Mutating a minibinder against a Bacillota glycosyltransferase

The target is a glycosyltransferase from Bacillota.

Target sequence: MDKLVAAIVVTYNRKNLLLENIECLKQQSESDKLDIIIIDNASTDGTESALQPYILDKSIIYINTGSNLGGAGGFNFGISYAAKNNINIYG

Starting binder: MSKSRRYIIAKYVPPDPENTSREDGLETIEVLTNWAKSQDFEPEVTEELLKLFEKYYKKFKEAKSKEELIKISEEFQEKFNKMQLEILKKILN

Folding the sequences together gives this model.
Amino acid sequence: MDKLVAAIVVTYNRKNLLLENIECLKQQSESDKLDIIIIDNASTDGTESALQPYILDKSIIYINTGSNLGGAGGFNFGISYAAKNNINIYG
Amino acid sequence: MSKSRRYIIAKYVPPDPENTSREDGLETIEVLTNWAKSQDFEPEVTEELLKLFEKYYKKFKEAKSKEELIKISEEFQEKFNKMQLEILKKILN
């Protein structure tokens, strides 16, 4: 089912700042209206481990790109993912 | 099969200082510019975003040191994310 908004957050090795951003987004949103999509450019600072509670309760969608694609690459990936989500769900 | 999302809000969490670069900054702003033009925001919102992107594109282009690039990246992140939060609040009420 489509949400009204997809929030794309691109991160690399900024665990604590990312956690702040996620909590801020959660405060703005009912879960029915917002997907929070984390594009992790292969952080090595414990980001994925710190995100486990959010992954497990499904309050975020977490994707590790496997390499540092930069801000441009991360946003391109996230925007494409959000755009294609409806096609995958429908089909 | 309808279009899924009308609004894609992008938040920028800058890379650590060792990975800050002029080219990543410029390329990121180019992607965000195309994104902003593709959104169905009110014209005033789109114009405000594009003005911010133009300002910081020039700053990244003209920066003379990595220290300046880091500062520019942090300033951009703060202003862009604040603006994105305000857009999100308007969309979600």

All structures here are computed models, and the binding outcomes drawn from them are predictions rather than measurements.

Problem: Do the binder mutations R5->I and A10->Q reduce binding?

Solution: No, predicted binding holds. I5 gains packing on target A6 and N86, while Q10 touches target F75 as alanine did. Binder K11 loses its hydrogen bond to target N21. The starting design stays.

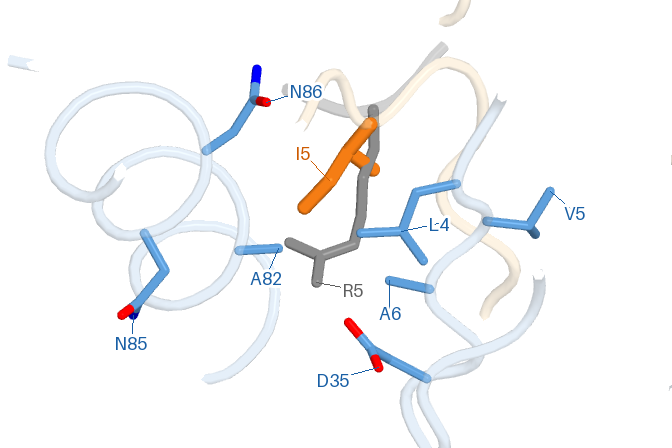
R5->I near target L4, A6 and N86, with the old side chain gray, the new one orange and target residues blue. Each close-up shows one of several predicted models, with close polar atoms joined by dashes; only those that persist from model to model count as bonds in the text.

Problem: Should I worry about I8->N, D16->S and D24->F?

Solution: Yes, binding is predicted to worsen greatly. Polar N8 loses isoleucine's contact with target A82, and F24 cannot make aspartate's hydrogen bond to the target G71 backbone. Either loss may matter. Position 16 makes little contact before or after.

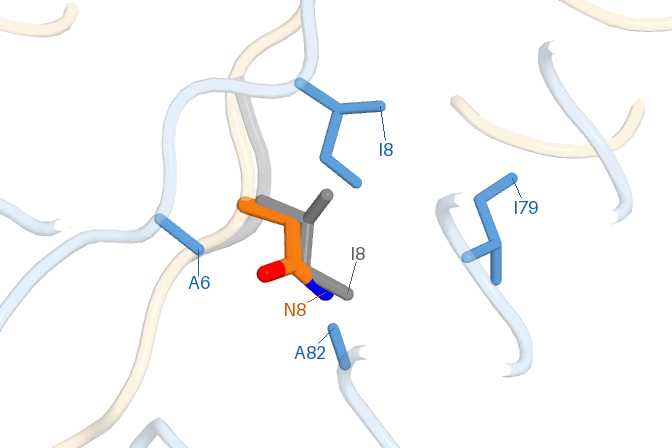
I8->N near target I8, I79 and A82.

Problem: Should D24->Y with T28->E be avoided?

Solution: Yes, predicted binding drops. Binder D24 and T28 hydrogen-bond to the backbone of target G71 and A72, whereas their replacements hardly engage the target. Short polar side chains probably fit this exposed backbone better.

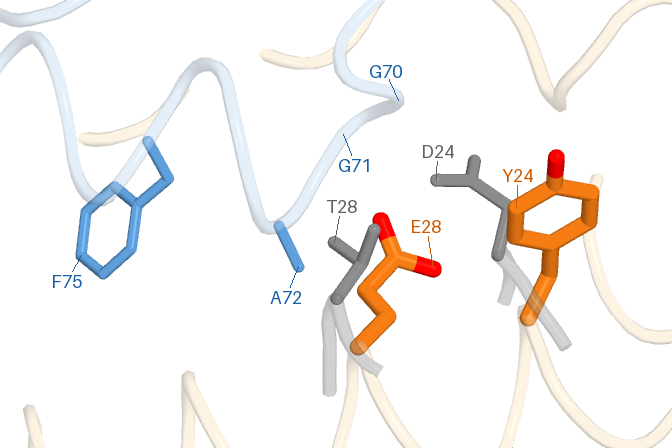
D24->Y and T28->E near target G70, G71, A72 and F75.

Problem: What's the likely effect of A10->N with L92->M?

Solution: Likely no real change, so the starting design stays. N10 loses contact with target F75. M92, still hydrophobic, keeps target S29 and K33 and trades target Q28 for V5.

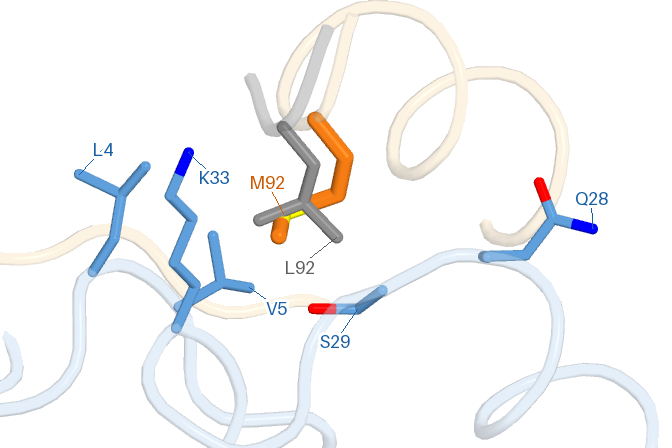
L92->M near target V5, Q28, S29 and K33.

Problem: Do M1->L, K11->I and L85->M reduce binding?

Solution: No, predicted binding rises greatly, making this the best design so far. I11 gives up lysine's hydrogen bond to target N21 but packs against target V9, N21 and L25, a largely nonpolar patch that plausibly prefers isoleucine. M85 trades target Q28 for neighboring L25, and position 1 has no lasting contact. No mutation can be credited alone.

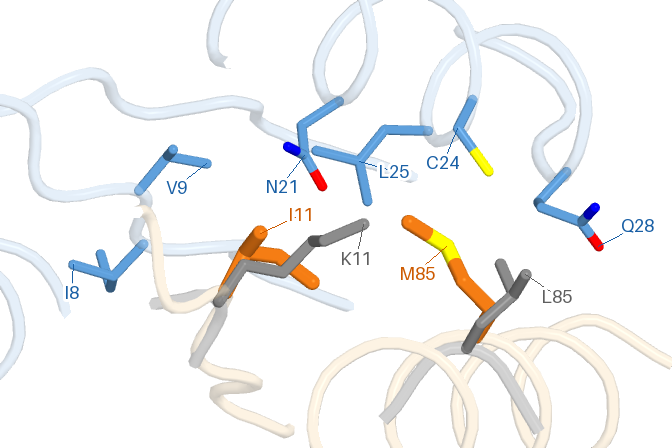
K11->I and L85->M near target V9, N21, C24 and L25.

Problem: Is adding S4->T and D16->P cause for concern?

Solution: No, it is expected to enhance binding, and both are carried forward. Aspartate touches only target N13, while proline lies against target Y12, N13 and R14, perhaps also stiffening the binder's loop. T4 exchanges a hydrogen bond to target D2 for packing on target Y90.

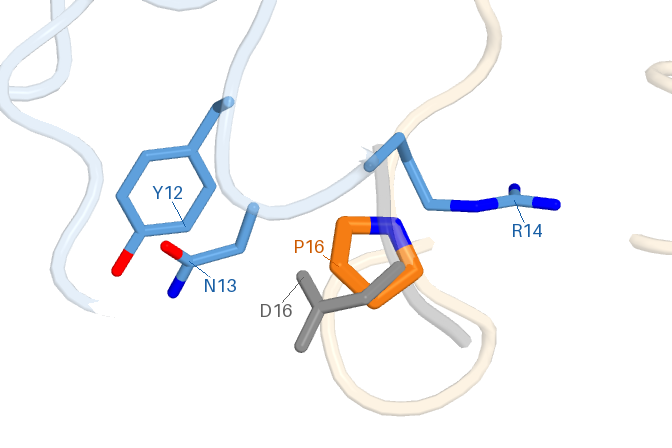
D16->P near target Y12, N13 and R14.

Problem: Should I9->V, A10->L and P15->S together be avoided?

Solution: Yes, modelled binding falls below the best design so far. V9 keeps its strand contacts and L10 adds target I8 and I79, but S15 loses proline's backbone hydrogen bond to target R14. A looser binder loop may outweigh the added packing.

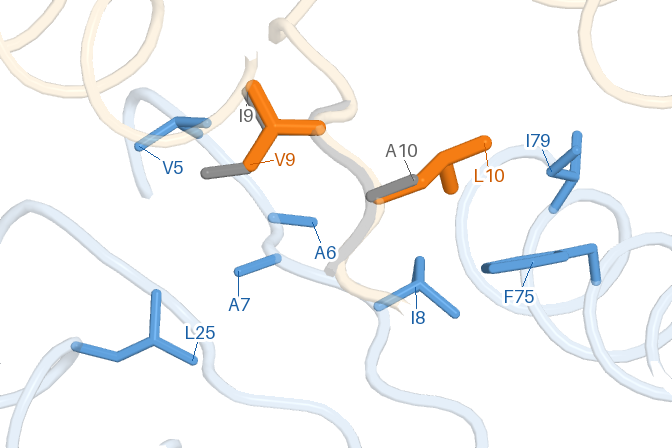
I9->V and A10->L near target V5, I8, F75 and I79.

Problem: What should we expect from R6->K with V13->L?

Solution: A predicted gain in binding, and this variant becomes the best design so far. Valine touches target R14 and L17, while the longer leucine reaches target V9, T11, L17, L18 and N21, probably burying more nonpolar surface. K6 loses arginine's salt bridge to target D35 but pairs its backbone with target L4.

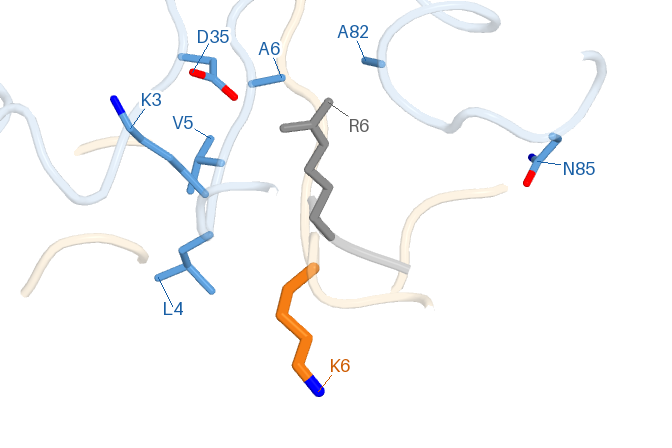
R6->K near target L4, A6 and D35.

Problem: Do R5->N and L32->M reduce binding?

Solution: Yes, they are predicted to reduce it. In the best design so far, binder R5 forms salt bridges with target D2 and D35. Neutral N5 makes several hydrogen bonds instead, which may not replace that attraction. M32 rests on target F75 as leucine did.

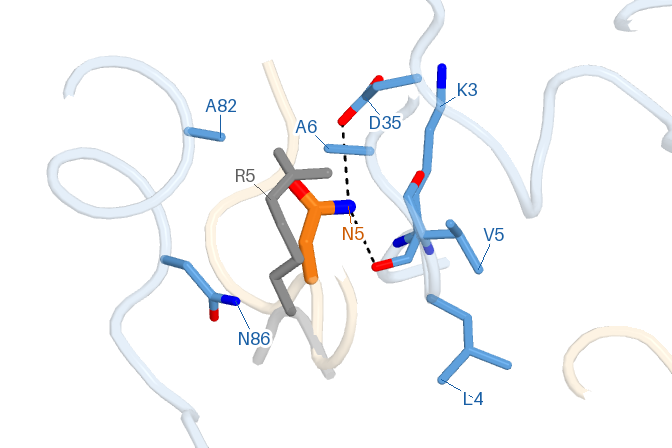
R5->N near target K3, V5 and D35.

Problem: Should I worry about I11->A with Y12->M?

Solution: Yes, predicted binding worsens sharply. A11 still pairs with the target's strand but loses the packing on target V9, N21 and L25, presumably leaving that patch unfilled. M12 gains contact with target G71 and F75 without rescuing the variant.

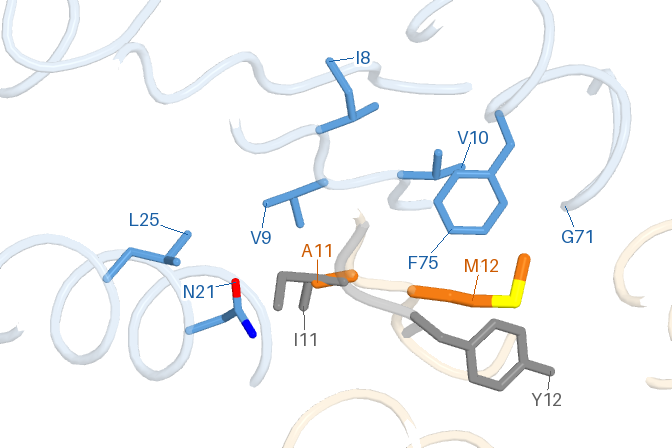
I11->A and Y12->M near target V9, N21, L25 and F75.

Problem: Should I8->H with D24->E be avoided?

Solution: Yes, computed binding drops steeply. Binder I8 sits against target I79, A82 and A83, a nonpolar helix face that probably suits histidine poorly. H8 keeps only A82 of these and adds target I8. E24 retains the hydrogen bond to target G71, though its extra length could also cost something.

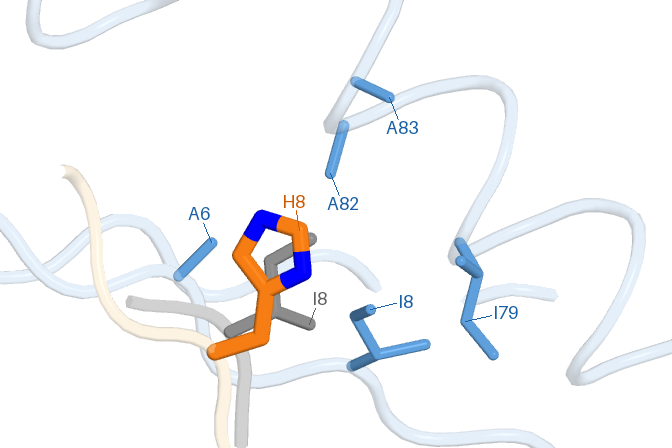
I8->H near target I8, I79, A82 and A83.

Problem: What's the likely effect of I8->A with A10->F?

Solution: A predicted loss in binding. Alanine at position 8 no longer reaches target I79, A82 and A83. F10 spreads from target F75 onto I8, G78 and I79, but bulk there apparently cannot stand in for the isoleucine.

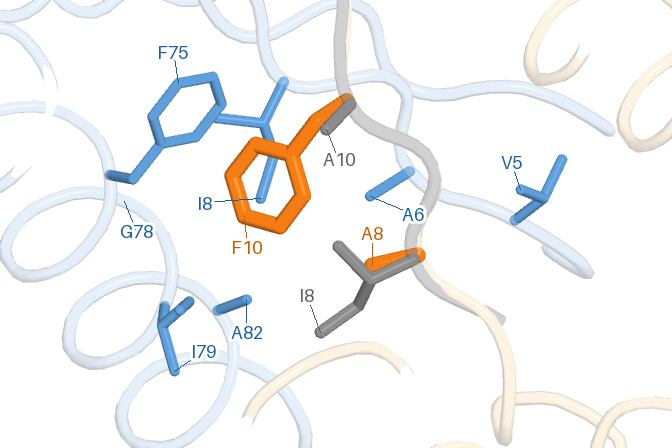
I8->A and A10->F near target F75, G78, I79 and A82.

Problem: Do R5->M and A10->F reduce binding?

Solution: Yes, modelled binding weakens. F10 again adds packing, though binder I8 loses target I79. Uncharged M5 forfeits the salt bridges to target D2 and D35, so lost charge, crowding by F10 or both may be responsible.

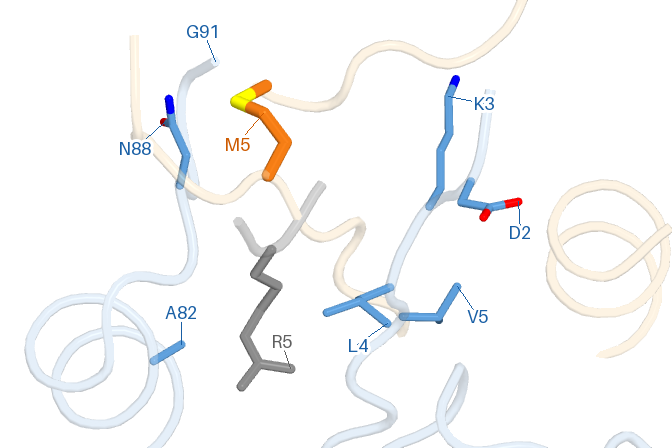
R5->M near target D2, L4 and A82.

Problem: Are Y7->I and D24->T cause for concern?

Solution: Yes, binding is expected to worsen. I7 preserves the backbone pairing with target L4 and A6 but loses tyrosine's packing on target V5. T24 loses the hydrogen bond to target G71. The two effects cannot be separated.

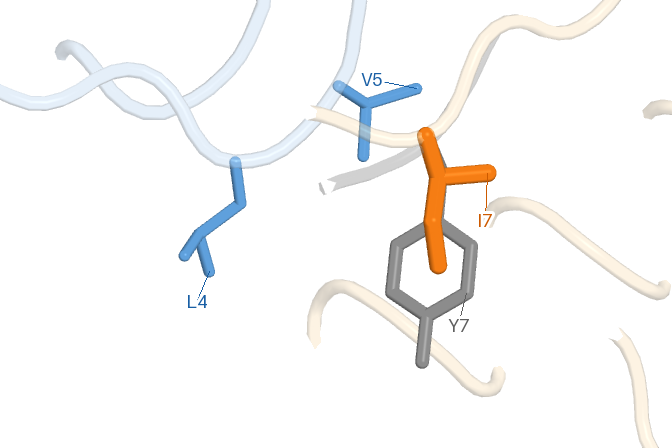
Y7->I near target L4 and V5.

Problem: Should K3->S, A10->P and I11->F together be avoided?

Solution: Not necessarily; the prediction is neutral, and the best design so far stays. F11 keeps target L25 and trades target V9 and N21 for A7, suggesting that another large hydrophobic residue can serve. P10 still touches target F75, and position 3 makes no lasting contact.

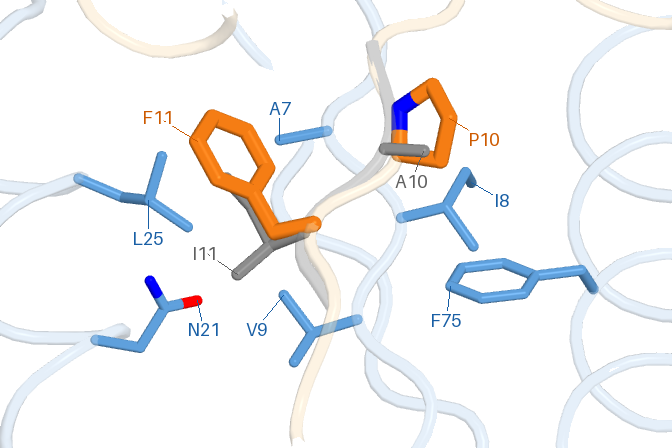
A10->P and I11->F near target A7, L25 and F75.

Problem: What should we expect from Y12->F, P16->E and M85->V?

Solution: A large predicted loss in binding. E16 gives up proline's packing on target Y12, N13 and R14, and V85 seems too short to reach target C24 and L25. Binder I11 also loses target N21 and L25. F12 settles against target F75 without making up the difference.

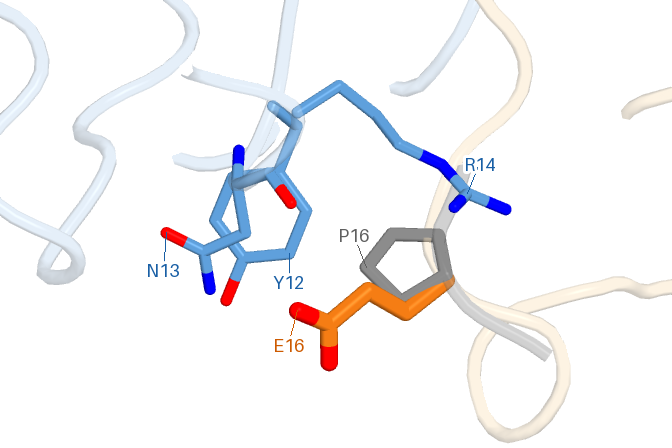
P16->E near target Y12, N13 and R14.

Problem: Do L13->A and P16->A reduce binding?

Solution: Yes, predicted binding falls greatly. A13 gains a backbone hydrogen bond to target V10 but sheds all of leucine's packing, and A16 only grazes target Y12, N13 and R14. This binder loop appears to depend on side-chain packing.

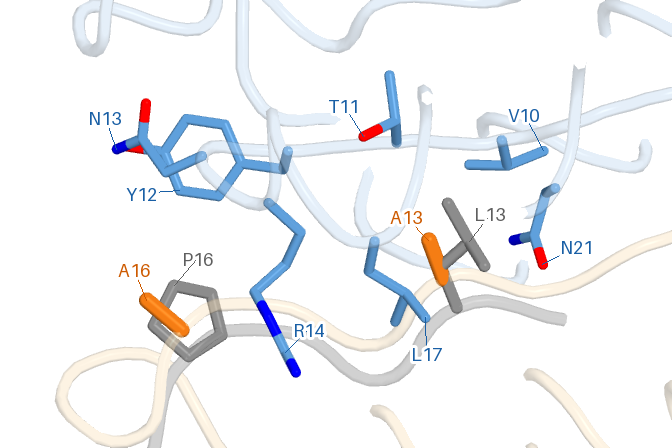
L13->A and P16->A near target V10, Y12, R14 and L17.

The best design overall carries M1->L, S4->T, R6->K, K11->I, V13->L, D16->P and L85->M. It is predicted to bind far better than the start, and its interface is modelled with confidence.

Final binder: LSKTRKYIIAIYLPPPPENTSREDGLETIEVLTNWAKSQDFEPEVTEELLKLFEKYYKKFKEAKSKEELIKISEEFQEKFNKMQMEILKKILN

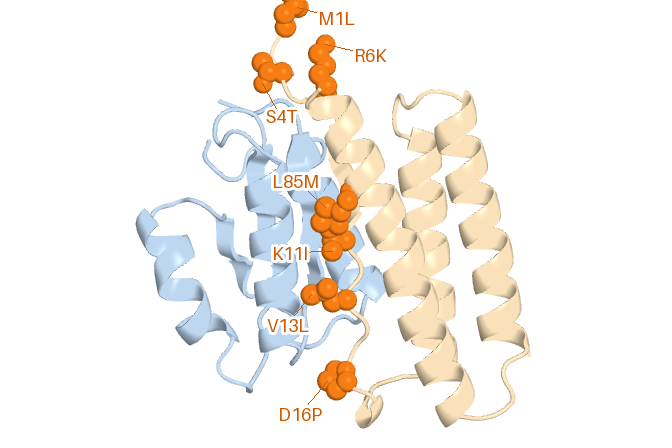
The final complex, with the target pale blue, the binder pale orange and side chains that differ from the start as orange spheres.

The predictions favor a binder strand that pairs its backbone with target L4, A6 and I8 and carries sizable hydrophobic side chains on both faces. Binder I8 meets target I79, A82 and A83, while binder I11 meets target V9, N21 and L25, with binder M85 alongside. In the following loop they favor leucine at 13, against target L17 and L18, and prolines at 15 and 16, by the target's Y12 to R14 loop. Polar groups have particular places: binder R5 by target D2 and D35, and binder D24 and T28 on the backbone of target G71 and A72.

The predictions disfavor small or polar residues at binder position 8, alanine at 11 or 13, valine at 85, and replacing P16 or D24. Position 10 accepts glutamine, asparagine or proline, while variants with leucine or phenylalanine there fare worse despite added contacts. Every variant combines mutations, so each single-position preference is an inference.